Client: The target is a bacterial DUF1904 domain-containing protein: MPQLRFHGVTPARLAPVSRALIDQLSEATATARDEFTLECITTQYVFDGQLVDAFPFVEVLWFERGQKVRDLCAQSIAHAMNEAGYPEAESFFIALEPSGYYIAGKPLAQIADKPLAQDGSSDSA

The starting antibody Fv, numbered sequentially along each chain: VH: EVQLVQSGAEVKKPGSSVKVSCKASGGTSSVKVVSWVRQAPGQGLEWMGVIIIEISTANYAQKFQGRVTITADESTSTAYMELSSLRSEDTAVYYCARLVPLNSGQVLDYWGQGTLVTVSS VL: NFMLTQPHSVSESPGKTVTISCTRSSGSIRSSSIQWYQQRPGSAPTTVIYEDTKRPSGVPDRFSGSIDSSSNSASLTISGLKTEDEADYYCQSYLRPLSVVVFGGGTKLTVL

Predicted starting complex, target first:
Amino acid sequence: MPQLRFHGVTPARLAPVSRALIDQLSEATATARDEFTLECITTQYVFDGQLVDAFPFVEVLWFERGQKVRDLCAQSIAHAMNEAGYPEAESFFIALEPSGYYIAGKPLAQIADKPLAQDGSSDSA
Amino acid sequence: EVQLVQSGAEVKKPGSSVKVSCKASGGTSSVKVVSWVRQAPGQGLEWMGVIIIEISTANYAQKFQGRVTITADESTSTAYMELSSLRSEDTAVYYCARLVPLNSGQVLDYWGQGTLVTVSS
Amino acid sequence: NFMLTQPHSVSESPGKTVTISCTRSSGSIRSSSIQWYQQRPGSAPTTVIYEDTKRPSGVPDRFSGSIDSSSNSASLTISGLKTEDEADYYCQSYLRPLSVVVFGGGTKLTVL
């Protein structure tokens, strides 16, 4: 689990950069590579009564790992998007609550309530 | 070759803290993620947590949350594990190891020599 | 969450074959890869199997790993046993999506 949703990015352009992106994200999060889901979302954009070209966005749904991890992941995403031909792409992160995550209909084991205990960032837990 | 060299054995009183160091040498750029594992006498391996050295960001096993602090100094390629409020059951050998993410899972492929921490009154 | 259950001890004679099991208590054994570590007395663990079946460089091919989905278990098999194989053996898995390392309880192998 992190889920990356690519808006305005084609599978044909994402696929060639996807291996390196997963390698970098996996290292930055100390997380197995197959936990990363890369999904291309088909989107149509409207502006001023017209269909317009999509502005590329990357949505990251994850468990919170703190600002330092987030920044490193965002840099990796930006690099991959630039190589894929989307230098204007933006990204944002949506933190999921572990208590709201289910596997086969069963709730994920609760992480003990944790305060922020690091150099001003929270860790993955 | 990659080596992880840990600080020496320590004897501590209950209620105190211990801080163990783990210095990477020989190809230090390949040691980016360090995990800490302990082993009580005659017992199995117990995972404590992990740190990403470049950004000094740690994650802890639930059992140790609130008592363990894992830190790093990238300039010296050194990771640290501090365990507070020591109890006699914290007597163990404490290992650091390089953690490598796999396609599915993680491996601890290079281990330090271990640091014996003895907690006695 | 899940536990990895190993037999507390196994023994076998030199030259024979031993199999050490590692059974996952809940969720599929195939949800993440299985690593195996060897720990000789007084020493740090070393990896003998990773990604279910792969051997690191320098590990003899008489060490092999396998997965049995029907029993929800992994196995370490050591053929042609040598006295130097006398050690503790740990399986290790990974709890997704929390990225938590999980060890088996360990198995003491005696070569008699």
């Amino acid at each position: 689990m992190p889920q990356l949703r690519f808006h305005g990015v084609t599978p044909a352009r994402l696929a060639p950069v996807s291996r390196a992106l997963i390698d970098q994200l996996s290292e930055a999060t100390a997380t197995a590579r197959d936990e990363f889901t890369l999904e291309c979302i088909t989107t149509q954009y409207v502006f001023d009564g017209q269909l317009v070209d999509a502005f590329p966005f990357v949505e990251v749904l994850w468990f919170e790992r703190g600002q330092k991890v987030r920044d490193l992941c965002a840099q990796s995403i930006a690099h991959a998007m630039n190589e894929a031909g989307y230098p204007e792409a933006e990204s944002f992160f949506i933190a999921l609550e572990p208590s709201g995550y289910y596997i086969a209909g069963k709730p994920l084991a609760q992480i003990a309530d944790k305060p922020l205990a690091q150099d001003g960032s929270s860790d993955s837990a | 070759e990659v080596q992880l060299v840990q600080s020496g054995a320590e004897v501590k009183k209950p209620g105190s803290s211990v801080k163990v160091s783990c210095k990477a040498s020989g190809g230090t750029s390949s040691v980016k993620v360090v995990s800490w594992v302990r082993q009580a006498p005659g017992q199995g391996l117990e995972w404590m947590g992990v740190i990403i050295i470049e950004i000094s960001t740690a994650n802890y096993a639930q059992k140790f949350q609130g008592r363990v602090t894992i830190t790093a100094d990238e300039s010296t390629s050194t990771a640290y594990m501090e365990l507070s409020s020591l109890r006699s059951e914290d007597t163990a050998v404490y290992y650091c190891a390089r953690l490598v993410p796999l396609n599915s899972g993680q491996v601890l492929d290079y281990w330090g020599q271990g640091t014996l921490v003895t907690v006695s009154s | 969450n899940f536990m990895l259950t190993q037999p507390h001890s196994v023994s076998e004679s030199p030259g024979k074959t031993v199999t050490i099991s590692c059974t996952r208590s809940s969720g599929s054994i195939r949800s993440s890869s299985i690593q195996w570590y060897q720990q000789r007395p007084g020493s740090a663990p070393t990896t003998v199997i990773y990604e279910d079946t792969k051997r690191p460089s320098g590990v003899p091919d008489r060490f092999s790993g396998s997965i049995d989905s029907s029993s929800n278990s992994a196995s370490l098999t050591i053929s042609g046993l040598k006295t130097e194989d006398e050690a503790d053996y740990y399986c290790q898995s990974y709890l997704r999506p929390l990225s938590v390392v999980v060890f088996g309880g360990g198995t003491k192998l005696t070569v008699l």

Consultant: All structures and binding effects here are computed predictions, not measurements.

Client: Which way do heavy S104N and light L98F together shift affinity?

Consultant: Upward, by prediction, so both enter the running best. In CDR-L3, leucine rests on target L108 and I111, while phenylalanine spreads over target F63, P98, L108, A112 and P115. In CDR-H3, serine's hydrogen bond to target D34 gives way to a glancing contact. The ring plausibly suits its nonpolar patch, but the pose also shifts, and neither mutation is tested alone.

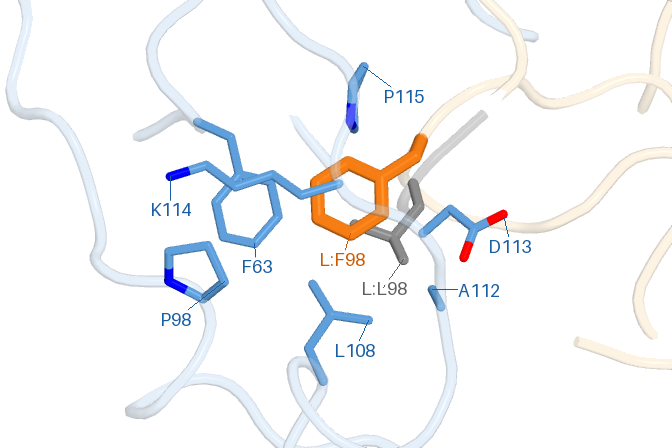
Light L98F near target F63, L108 and P115, with the old side chain gray, the new one orange and target residues blue. Throughout, dashed lines are the polar contacts of just the one model drawn; the discussion ignores those that don't recur across predictions.

Client: After light L95Y, does binding go down?

Consultant: No, predicted binding stays about level, and the running best stands. Leucine at this CDR-L3 position has no steady target contact, and tyrosine only grazes target I111. The ring seems to find little to grip, while light Y94 and P97 lose some packing.

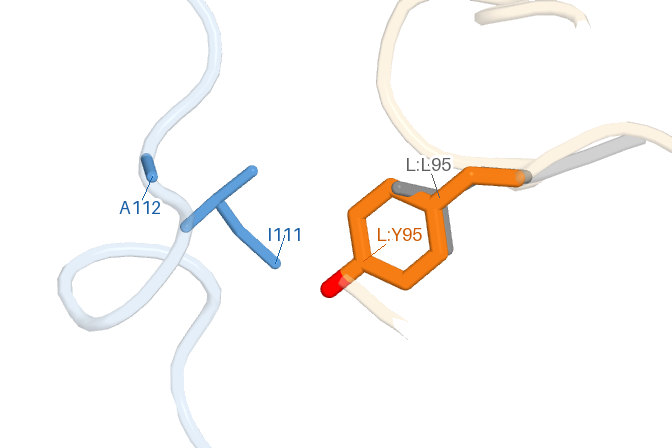
Light L95Y beside target I111 and A112.

Client: Could heavy N104I boost binding?

Consultant: No, it is expected to reduce binding sharply, so asparagine stays. Asparagine brushes target A32 and D34, whereas the isoleucine variant has no reliable pose from which to read contacts. A branched, greasy side chain may sit badly beside that aspartate.

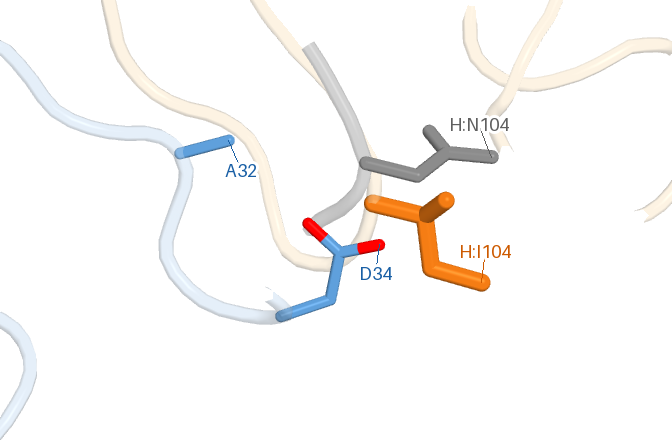
Heavy N104I with target A32 and D34.

Client: Would I regret ordering heavy T57M?

Consultant: Probably; modelled binding gets far worse, and the mutation is dropped. Threonine in CDR-H2 lies against V69 on a target helix. With methionine, the complex cannot be placed with confidence. The longer chain may not fit, but there are no contacts to confirm that.

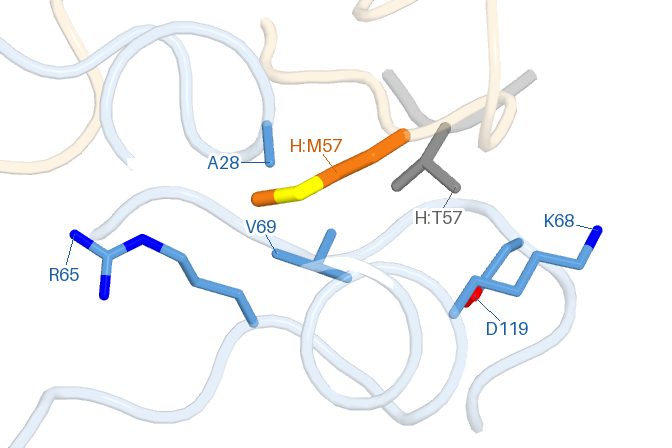
Heavy T57M laid onto the earlier design's pose, near target R65, K68 and V69.

Client: Claim: heavy V33H binds better than the running best. Agree or disagree?

Consultant: Agree, as a prediction, and it is carried forward. Valine in CDR-H1 simply leans on target E27. Histidine keeps that contact, hydrogen-bonds to the same residue's backbone and reaches target A30. A ring that both packs and bonds appears to suit this helix end. Nearby, heavy K32, I52 and E54 gain packing on target E27, T29 and L72, respectively.

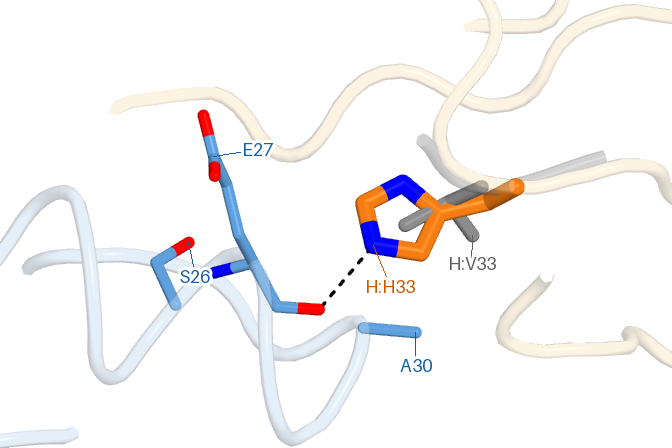
Heavy V33H beside target S26, E27 and A30.

Client: How does heavy T57E with heavy N104Y compare with the running best?

Consultant: It falls short in predicted affinity, so neither is kept. Glutamate trades threonine's contact with target V69 for a salt bridge to target K68, and tyrosine presses on target D34, which asparagine only brushes. Meanwhile light Y94 bonds to target D34 but loses its hydrogen bonds to target E35 and the A32 backbone. That rearrangement may outweigh the salt bridge, though this step cannot separate the mutations.

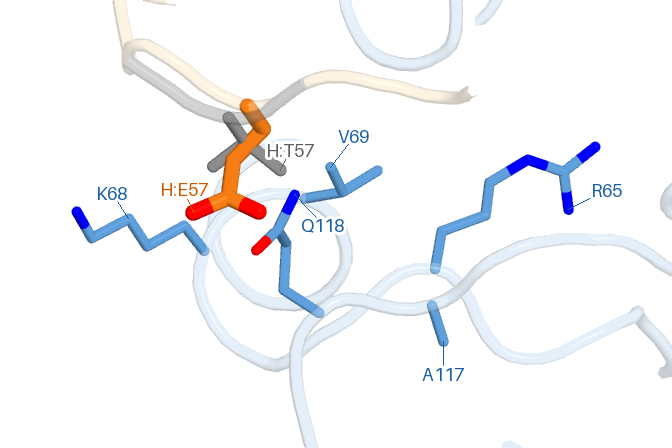
Heavy T57E near target K68 and V69.

Client: In which direction does heavy N104W alone move affinity?

Consultant: Downward, in the prediction, and asparagine remains. Tryptophan lies more fully against target D34, but light Y94 switches partners just as in the previous step, and light S99 loses its hydrogen bond to target T31. This suggests that a large aromatic here disturbs the neighbouring light-chain hydrogen bonds.

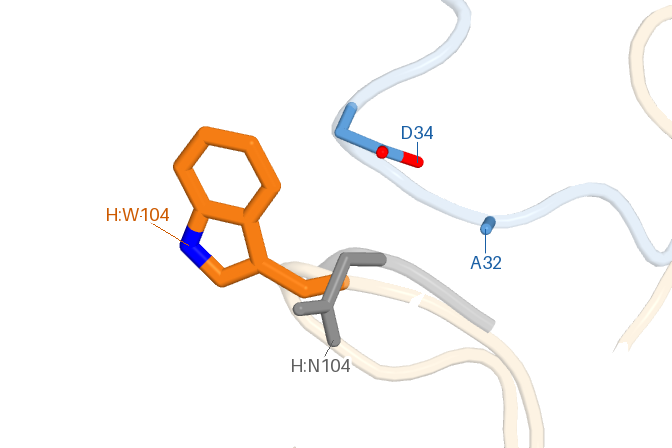
Heavy N104W beside target A32 and D34.

Client: With heavy I52L and heavy A58N, does binding go down?

Consultant: Yes, computed binding drops, and both CDR-H2 mutations are left behind. Isoleucine touches target T29, while leucine touches target A28 instead. Alanine's backbone hydrogen bond with target Q118 disappears, and asparagine finds no lasting partner. Heavy E54 also leaves target L72. The loop may be seated less well, through either mutation or both.

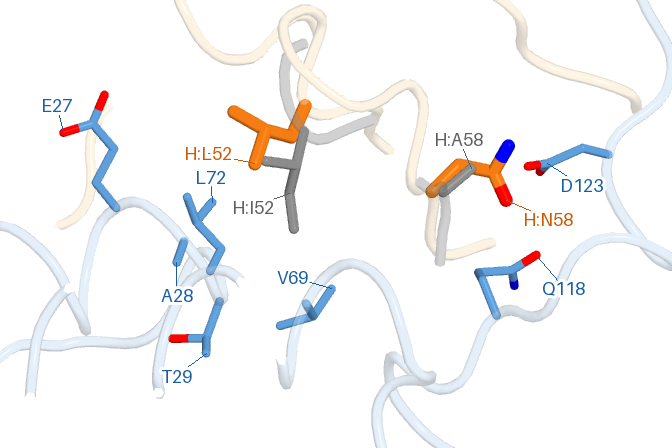
Heavy I52L and A58N with target A28, T29 and Q118.

Client: Could light P97Y strengthen binding?

Consultant: Yes, it is predicted to, and it joins the running best. Proline in CDR-L3 contacts target M1, F63 and L108. Tyrosine keeps those, adds target Y101 and I103, and makes a backbone hydrogen bond to target E35. The ring probably fills this hydrophobic patch better, and unlike proline, tyrosine has a backbone NH to donate. That seems to outweigh losses elsewhere, including light F98's contact with target F63.

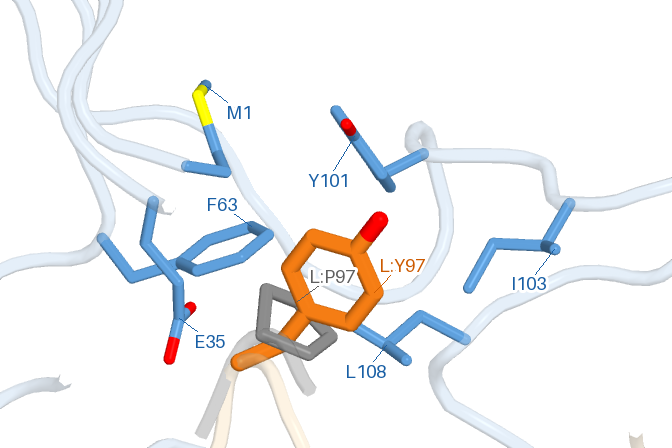
Light P97Y among target M1, E35, F63, Y101, I103 and L108.

Client: Is heavy Q106V plus light L95Q an order I'd regret?

Consultant: No, predicted binding improves, and both are kept. In CDR-H3, glutamine's hydrogen bond to the target A30 backbone becomes a faint touch from valine, while heavy V50 gains packing on that alanine. In CDR-L3, leucine skims target I111, whereas glutamine settles against target A112. A closer overall fit may repay the lost bond, but neither mutation can claim the gain alone.

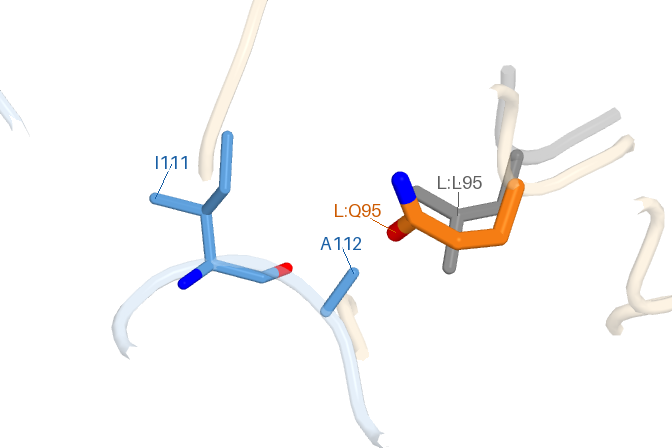
Light L95Q beside target I111 and A112.

Client: I claim heavy N104R beats the running best. Do you agree?

Consultant: I disagree; it is about equal in modelled binding, so asparagine stays. By now asparagine lies against target D34, and arginine does the same without forming a salt bridge. Light R96 loses its hydrogen bond to that aspartate's backbone. A flexible, polar side chain seems tolerated here, where isoleucine and tryptophan are not.

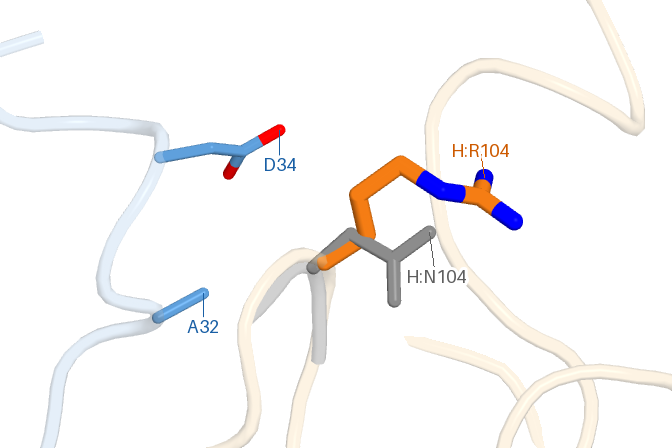
Heavy N104R beside target A32 and D34.

Client: How does heavy I55Y with heavy L102V measure up to the running best?

Consultant: It falls far short in predicted affinity, and neither is retained. Isoleucine in CDR-H2 nestles against target K68, V69 and L72. Tyrosine packs only on the last of these, though it gains a backbone hydrogen bond with target K68. In CDR-H3, valine preserves leucine's backbone bond with target R33. A poorer fit on the helix is plausible, but valine could also carry a cost.

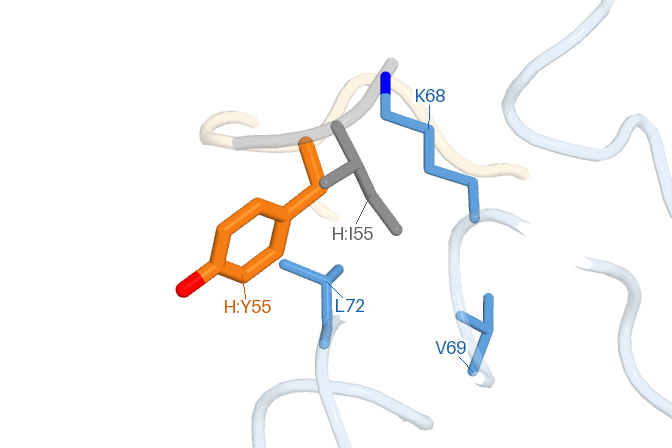
Heavy I55Y against target K68, V69 and L72.

Client: Which way does light R96G shift affinity?

Consultant: Downward; expected affinity drops, so arginine stays. In CDR-L3 it forms a salt bridge with target D34, bonds to that residue's backbone and lies along target E35. Glycine scarcely reaches target M1 and E35, and light Y94 and Y97 lose their hydrogen bonds to that glutamate. Arginine probably both complements the acidic pair and steadies the loop.

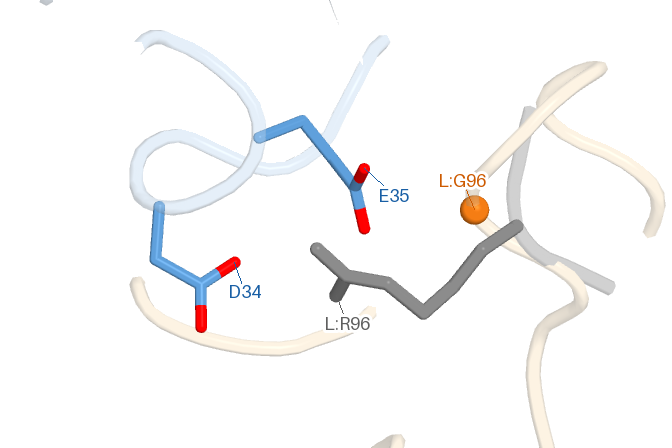
Light R96G beside target D34 and E35.

Client: After heavy N59I and light Q95V, does binding go down?

Consultant: Yes, predicted binding falls, and both are set aside. In CDR-H2, asparagine grazes target L116, while isoleucine rests on target P115. In CDR-L3, valine keeps little of glutamine's contact with target A112. Heavy V50 also leaves target A30, and light R96 loses its bond to the target D34 backbone. New hydrogen bonds appear elsewhere, so the contacts do not fully explain the drop.

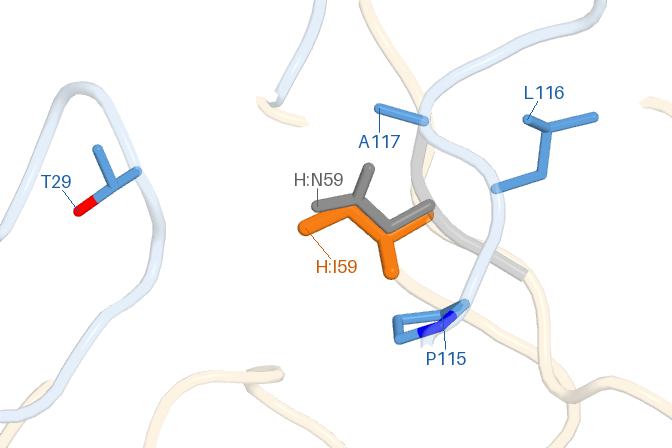
Heavy N59I near target P115 and L116.

Client: Which design comes out best overall?

Consultant: The one carrying heavy V33H, S104N and Q106V with light L95Q, P97Y and L98F. Its interface is confidently modelled, and it is predicted to bind far better than the start: VH: EVQLVQSGAEVKKPGSSVKVSCKASGGTSSVKHVSWVRQAPGQGLEWMGVIIIEISTANYAQKFQGRVTITADESTSTAYMELSSLRSEDTAVYYCARLVPLNNGVVLDYWGQGTLVTVSS VL: NFMLTQPHSVSESPGKTVTISCTRSSGSIRSSSIQWYQQRPGSAPTTVIYEDTKRPSGVPDRFSGSIDSSSNSASLTISGLKTEDEADYYCQSYQRYFSVVVFGGGTKLTVL

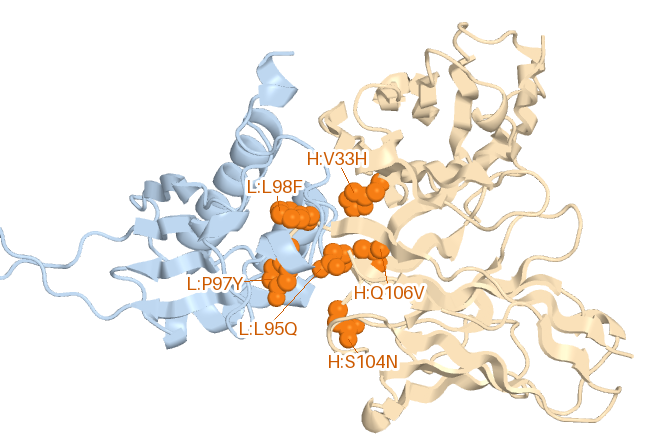
The whole final complex, target pale blue and binder pale orange, with side chains that differ from the start as orange spheres.

Client: What does this target want from a binder?

Consultant: The predictions favor aromatics at light 97 and 98, covering the nonpolar surface around target F63 and L108, although only the former is tested alone. They favor histidine at heavy 33 against target E27 and A30. The acidic target pair D34 and E35 is best met by light R96's positive charge and light Y94's hydrogen bonds, while heavy L102 and N103 pair backbones with target R33 and D34. On the helix bearing target V69, the preference is for modest, branched side chains, as in heavy I55 and T57. Heavy 104 fares best when polar.

They argue against isoleucine or large aromatics at heavy 104, methionine at heavy 57, glycine at light 96 and, less certainly, tyrosine at heavy 55. A new contact tends not to pay when it displaces the hydrogen bonds around target E35.